# Fitting a helical minibinder to the toxin CcdB

How does a small protein hold on to a surface where oily side chains lie among amides, hydroxyls and charges? It has to cover the nonpolar patches while finding partners for any polar groups it shuts away from water. That was the problem posed by the toxin CcdB from Spirochaetaceae, and the starting point was a two-helix binder of 72 residues.

Target sequence: MEQFDILYNKNKSSKNDVPYLINLQSDPMNILATTVVAPLRKTSKYSEQILTKLHIPITINNIDYTIFTSELASIPTNIIGDKVLNANYLRQDCTEAIDLLFTGF

Starting binder: SSLEEFLELIMLAMNVIAEEYIKQLKEEAEEEGEEVDEEEFADKIWNFMKENAAEAAKEAAKILMKLQKLSS

Predicted complex (target, then binder):
Amino acid sequence: MEQFDILYNKNKSSKNDVPYLINLQSDPMNILATTVVAPLRKTSKYSEQILTKLHIPITINNIDYTIFTSELASIPTNIIGDKVLNANYLRQDCTEAIDLLFTGF
Amino acid sequence: SSLEEFLELIMLAMNVIAEEYIKQLKEEAEEEGEEVDEEEFADKIWNFMKENAAEAAKEAAKILMKLQKLSS
Repeated sequence: MEQFDILYNKNKSSKNDVPYLINLQSDPMNILATTVVAPLRKTSKYSEQILTKLHIPITINNIDYTIFTSELASIPTNIIGDKVLNANYLRQDCTEAIDLLFTGF
Repeated sequence: SSLEEFLELIMLAMNVIAEEYIKQLKEEAEEEGEEVDEEEFADKIWNFMKENAAEAAKEAAKILMKLQKLSS
């Protein structure tokens, strides 16, 4: 798995609310038992909670999702499913959102 | 770049916290002779990290910002 990969969430208790994850961890750290991810949730279900620049839109199979970078988590790689696509084109947006999260308070 | 280094240190801190929690869960299960349901184990880690990772990352970010100031 590579940085900015979009992957299925295999965790049965959360995959209905969080169907996808984005890997935010750099490639040199991919040998660890854990990786840092952010959840993707359907935009239509969470539209009132979305903040511009902090939460990042992405469309997967014609359905609109939002990346919730404010909910970063390091999770075991064994609950992360197969790659769907790589969203490296969102690198700048993701980096700025994480920077805002930690320096904007 | 210094921004990428900043984010890597934050992510490293988050991974250390997660690995320490995983170690604690495994030690508790072994001491009690209990089998841990893999789904429940993963669920506990997920919830713990959601509650704690942002705070740990904020502390790591504060330290890194101080180091960047000294290195300029």

Every structure here was modelled, and every verdict on binding is a prediction drawn from those models, not a measurement. Each round made a few swaps in the best design so far, the reference. Residues belong to the binder unless marked as the target's.

## The edges and the second helix

Round 1 swapped L to H at position 3, E to Y at position 39 and A to M at position 57. Predicted binding was essentially unchanged. H3 kept leucine's contacts with target T95 and D99. Y39 gave up a hydrogen bond to the backbone of target K12 and rested on target I79, while M57 reached beyond target F102 to the target's L72 and L101. The extra packing brought no net benefit, and the starting design remained the reference.

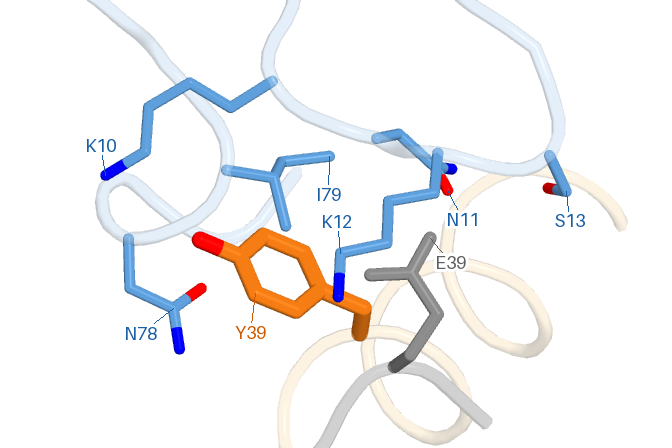
E to Y at position 39 near target K12 and I79, with the old side chain gray, the new one orange and target residues blue. These views use one predicted model apiece and draw its polar contacts as dashes; some don't hold up in repeat predictions, and the text doesn't count them.

Round 2 tried D to E at position 43 and W to L at position 46, and predicted binding was reduced. D43 had hydrogen-bonded to target N11 and S13, and W46 had lain against target L21, I75 and I79. The variant could not be placed reliably. A longer acid may have overshot its partners, or leucine may have left the patch underfilled.

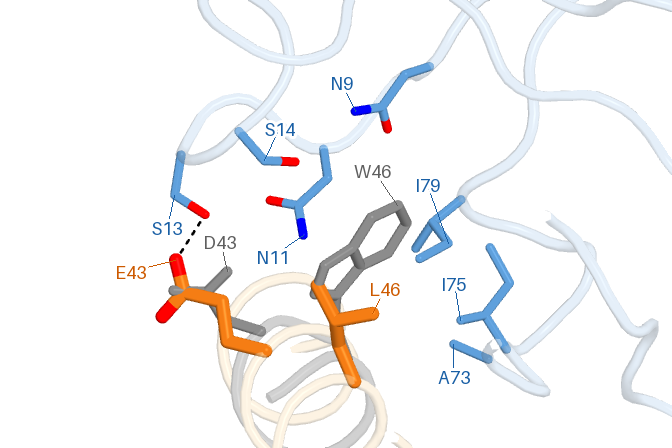
W to L at position 46 and D to E at position 43, with target N11, S13, I75 and I79.

In round 3, E to L at position 19 and A to E at position 57 left predicted binding about level. Position 19 only grazed target A33 and T34 either way, and E57 still met target F102. Both sites seemed tolerant of a change in charge.

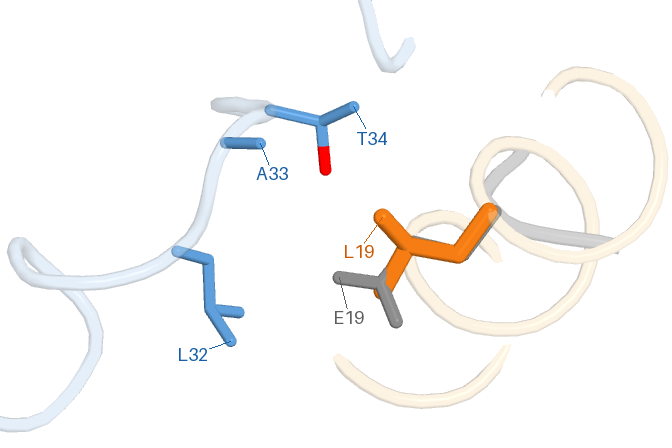
E to L at position 19, with target L32, A33 and T34.

## Around the target's C-terminal helix

Round 4 paired L to F at position 7 with M to S at position 11. Again, predicted binding held steady. L7 had touched target T95 and I98, whereas the larger ring reached target L24, L72, I98 and F102. Serine lost methionine's contact with target L24 and only brushed target V36. One side chain may have filled in as its neighbor withdrew.

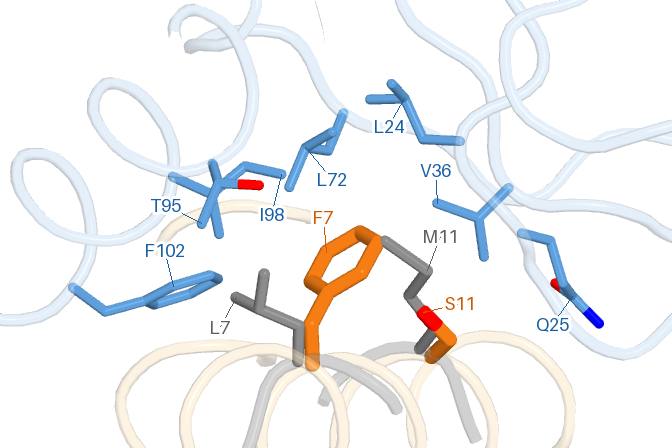
L to F at position 7 and M to S at position 11, with target L24, V36, I98 and F102.

Round 5 brought F to Y at position 6, K to R at position 58 and M to Q at position 65, with no clear change in predicted binding. Position 6 lost its faint contact with the target helix, position 58 loosened against target F102, and position 65 stayed clear of the target. These sites apparently contributed little in this pose.

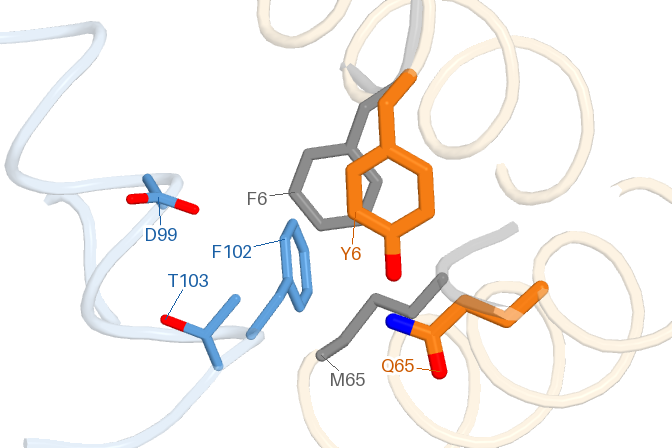
F to Y at position 6 and M to Q at position 65, with target D99, F102 and T103.

The swaps of round 6, L to I at position 3 and A to D at position 61, were computed to be neutral. I3 kept target D99 but lost target T95, and D61 lost only a glancing contact with target F102.

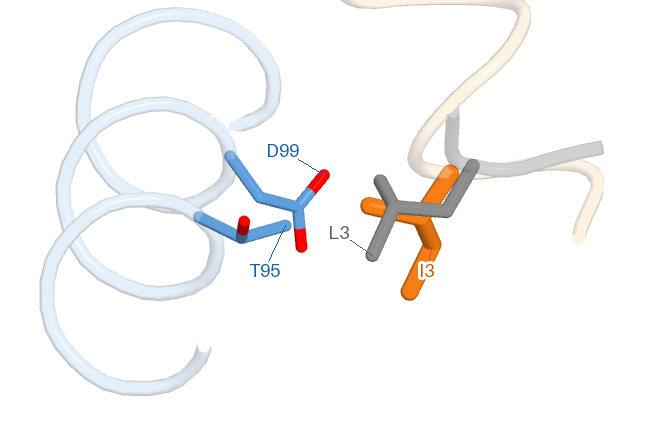
L to I at position 3, with target T95 and D99.

## Position 46 and the start of the first helix

Round 7 swapped E to Y at position 4 and W to T at position 46. The pair was computed to be unfavorable, and no dependable pose emerged. E4 had hardly reached target R91, so the likelier cause was threonine, which is too small to cover the patch that tryptophan had occupied.

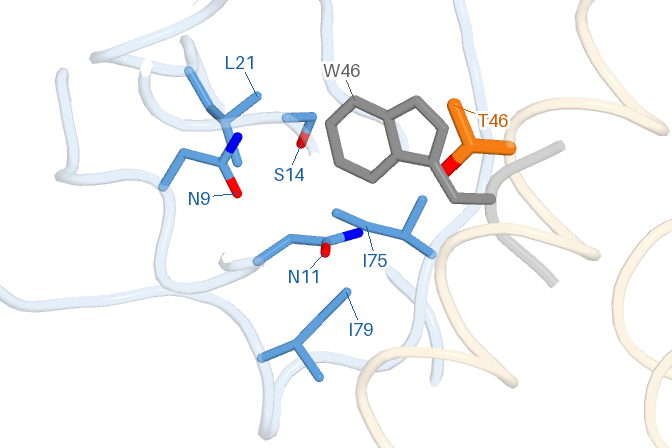
W to T at position 46, with target L21, I75 and I79.

With L to M at position 3 and A to L at position 61 in round 8, predicted binding was unchanged. M3 met target T95 and D99 as leucine had, and L61 found no lasting partner. Position 3 had now accepted three different replacements.

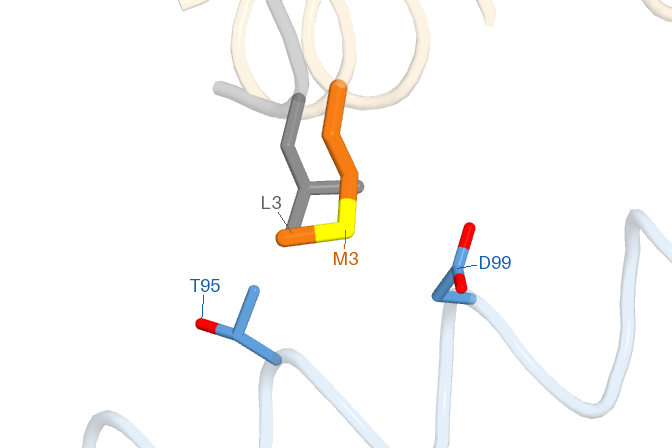
L to M at position 3, with target T95 and D99.

Round 9 combined E to K at position 8, E to L at position 19 and W to Q at position 46. Predicted binding was reduced, and the pose became uncertain. E8 had made no steady contact, and L19 had been tolerated in round 3. Suspicion therefore fell on position 46, where three nonaromatic replacements had each accompanied a loss, although none was tested alone.

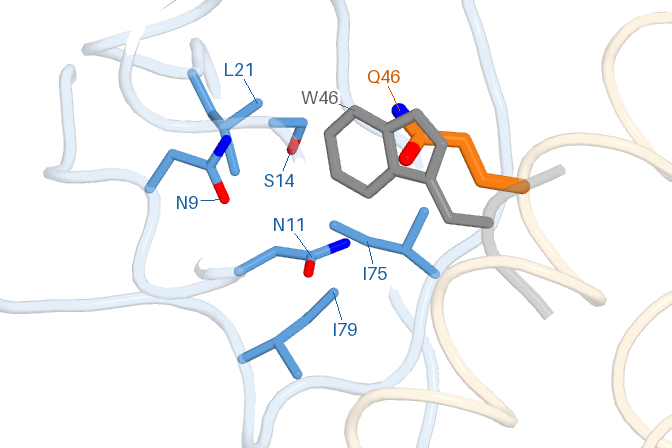
W to Q at position 46, with target L21, I75 and I79.

## The face of the first helix

Round 10 made two swaps, L to R at position 7 and N to D at position 15. Predicted binding was improved, and this became the reference. R7 kept leucine's contacts with target T95 and I98, added target F102 and formed a salt bridge with target D99. Arginine can do both jobs because its charged tip sits on a nonpolar stem. D15 retained asparagine's hydrogen bonds to target Q25, T34 and S74, perhaps accepting them more strongly as an anion. Either swap could have supplied the gain.

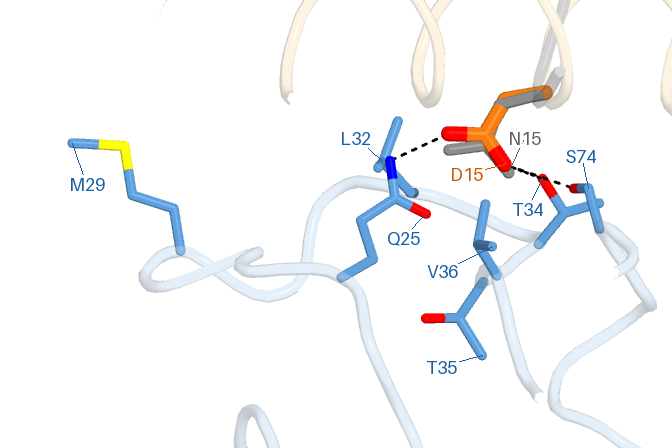
N to D at position 15, with target Q25, T34 and S74.

Round 11 introduced L to Y at position 12, A to P at position 18 and E to R at position 38. Predicted binding was sharply reduced, with no trustworthy pose. L12 had touched target L32, A18 had sat against target S74, and E38 had hydrogen-bonded to target N78. Proline cannot donate a backbone hydrogen bond and may have bent the helix, though the other swaps could also have hurt.

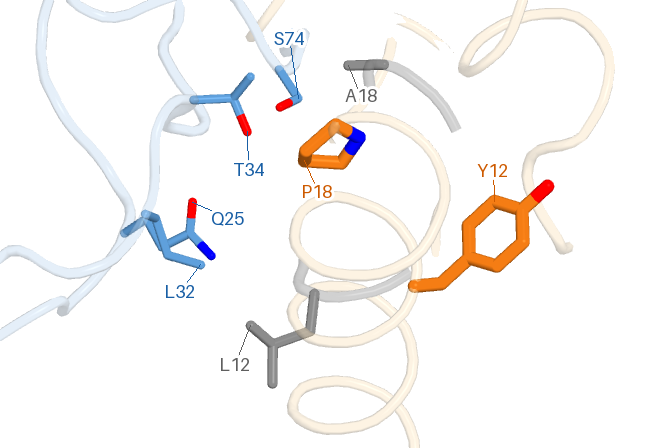
A to P at position 18 and L to Y at position 12, laid onto the earlier design's pose, with target L32 and S74.

In round 12, R to N at position 7 and I to W at position 10 were computed to be strongly unfavorable. The model settled on no clear arrangement. Asparagine could not replace the salt bridge to target D99, and tryptophan may have been too bulky where I10 had fitted against target F102.

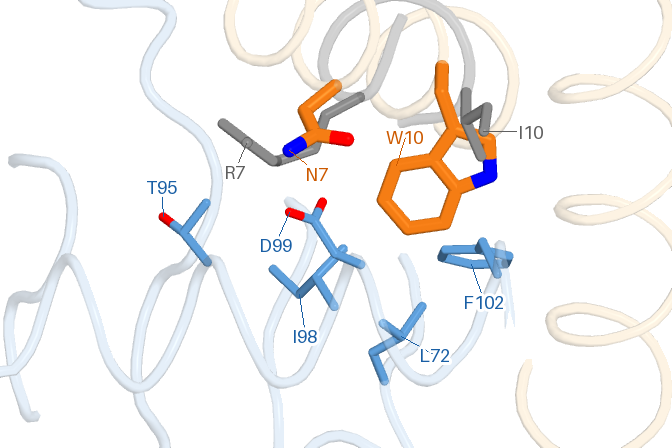
R to N at position 7 and I to W at position 10, with target D99 and F102.

## The second helix and the target's strands

Round 13 swapped E to Y at position 19, A to P at position 42 and A to V at position 53. Predicted binding was greatly reduced, and the binder's placement was uncertain. E19 and A53 had only skimmed the target, while A42 had nestled against target I79. A proline disturbing the helix was again a plausible cause.

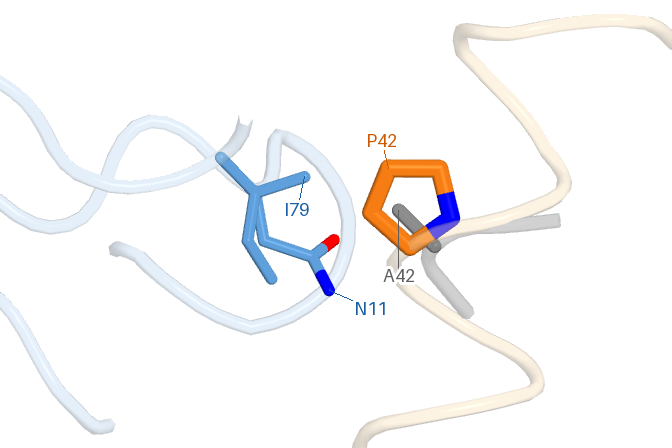
A to P at position 42, with target N11 and I79.

Round 14 tried W to F at position 46, K to L at position 50 and A to R at position 54. Predicted binding was greatly improved, giving a new reference with a shifted pose. F46 kept target L21 and I75, lost target V37, and gained target N9, N11 and I79. The smaller ring may have seated better while staying aromatic. Position 50 traded a faint contact with target A73 for one with target S14.

A54 had made no steady contact, but R54 lay against target R41 and E71 and hydrogen-bonded to target Q49. The nearby acid may have eased the repulsion between the two arginines. The benefit could not be assigned to any one swap.

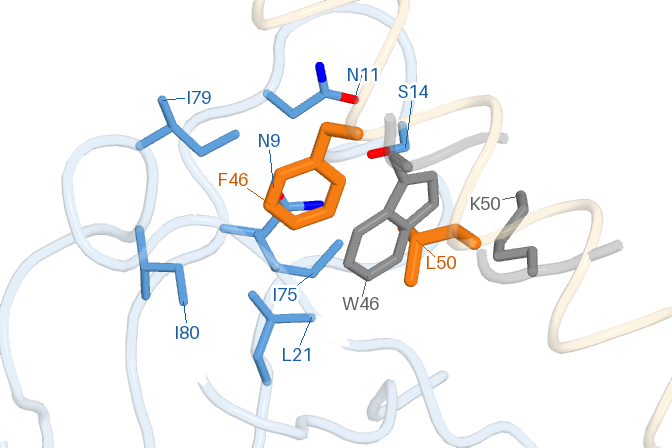
W to F at position 46 and K to L at position 50, with target N9, N11, S14, L21, I75 and I79.

## Beside the target's N11 loop and I79

Round 15 paired E to D at position 39 with I to T at position 45, and predicted binding was heavily reduced. Neither original residue had a steady contact in this reference. D39 grazed target N78 and T45 touched target P76, but D43 lost its backbone hydrogen bond to target N11. Both new residues favor helices less than the old ones, which may have unsettled this stretch.

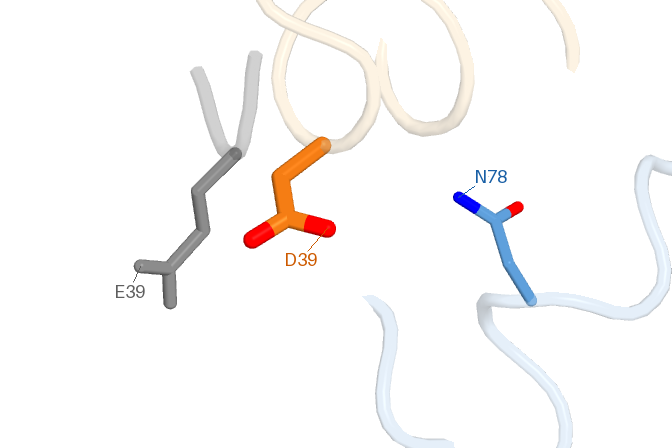
E to D at position 39, with target N78.

Round 16 combined E to D at position 39, A to G at position 42 and D to S at position 43. These were computed to be very unfavorable. D39 stayed out of contact, and glycine all but lost target I79. D43 had hydrogen-bonded to target N11, K12 and S13, whereas serine held only the first of them.

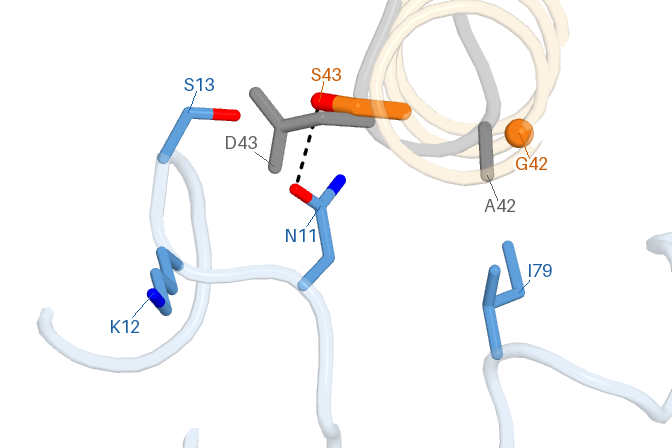
D to S at position 43 and A to G at position 42, with target N11, K12, S13 and I79.

For round 17, the swaps were V to I at position 16, E to D at position 39 and A to G at position 42. Predicted binding was reduced by a wide margin. Positions 16 and 39 stayed off the target, and G42 only brushed target N11 and I79. Farther away, R54 lost its hydrogen bond to target Q49, and K69 let go of target G104.

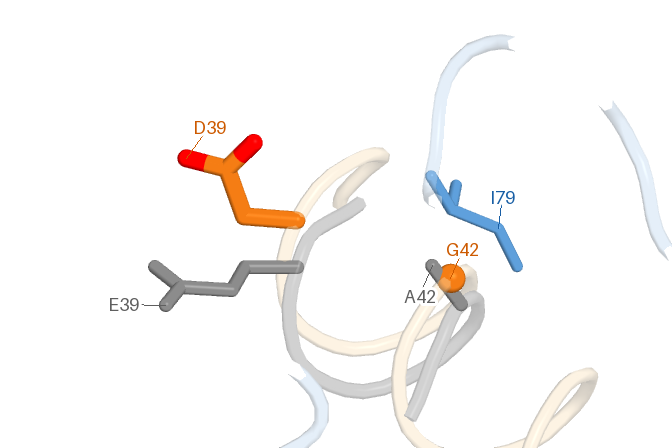
A to G at position 42 and E to D at position 39, with target I79.

Round 18 made just E to D at position 39 and A to G at position 42. Predicted binding was reduced, though less severely. D39 again had no partner, and G42 lacked the methyl group that had met target I79, probably loosening the helix too. By comparison, S43 had deepened the loss in round 16, consistent with its missing hydrogen bonds. I16 had done likewise in round 17, which its lack of contacts did not explain.

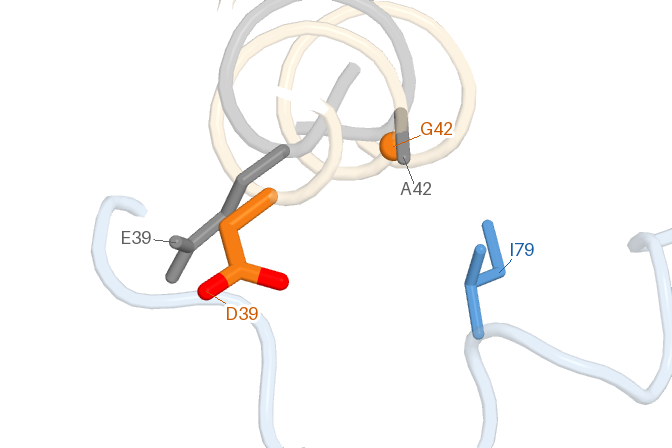
A to G at position 42 and E to D at position 39, beside target I79.

## What the target asks of a binder

The best design came from round 14, carrying R7 and D15 from round 10 together with F46, L50 and R54. Its predicted binding was greatly improved over the start, and its interface was modelled with confidence.

Final binder: SSLEEFRELIMLAMDVIAEEYIKQLKEEAEEEGEEVDEEEFADKIFNFMLENAREAAKEAAKILMKLQKLSS

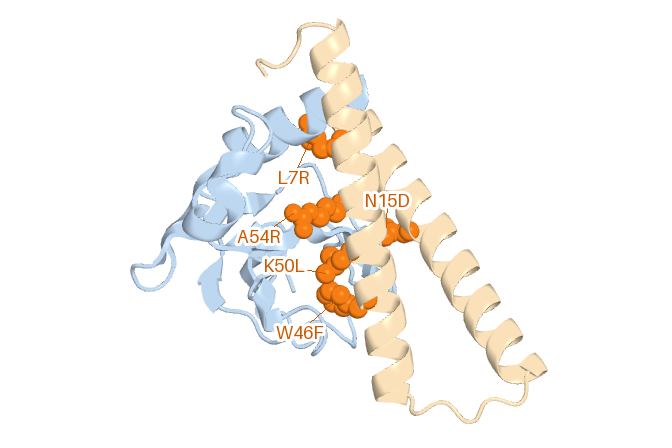
The whole final complex, with the target pale blue, the binder pale orange and side chains that differ from the start as orange spheres.

On the first helix, the predictions favored a long, positive side chain at position 7 reaching target D99, and an aspartate at position 15 among target Q25, T34 and S74. Between them, nonpolar I10, M11 and M14 covered target F102, L24, V36 and L72.

On the second helix, they favored an aromatic ring at position 46, with phenylalanine in the best design, against target L21, I75 and I79. They also favored alanine at position 42, aspartate at position 43 for the target's N11 loop, and a long polar reach from position 54 toward target Q49 and E71. Since swaps came in groups, most of these preferences remain inferences.

Positions 3, 19, 57 and 61 tolerated variety in the starting design. The predictions argued against nonaromatic residues at position 46, added bulk at position 10, proline within either helix, and weaker helix formers from positions 39 to 45.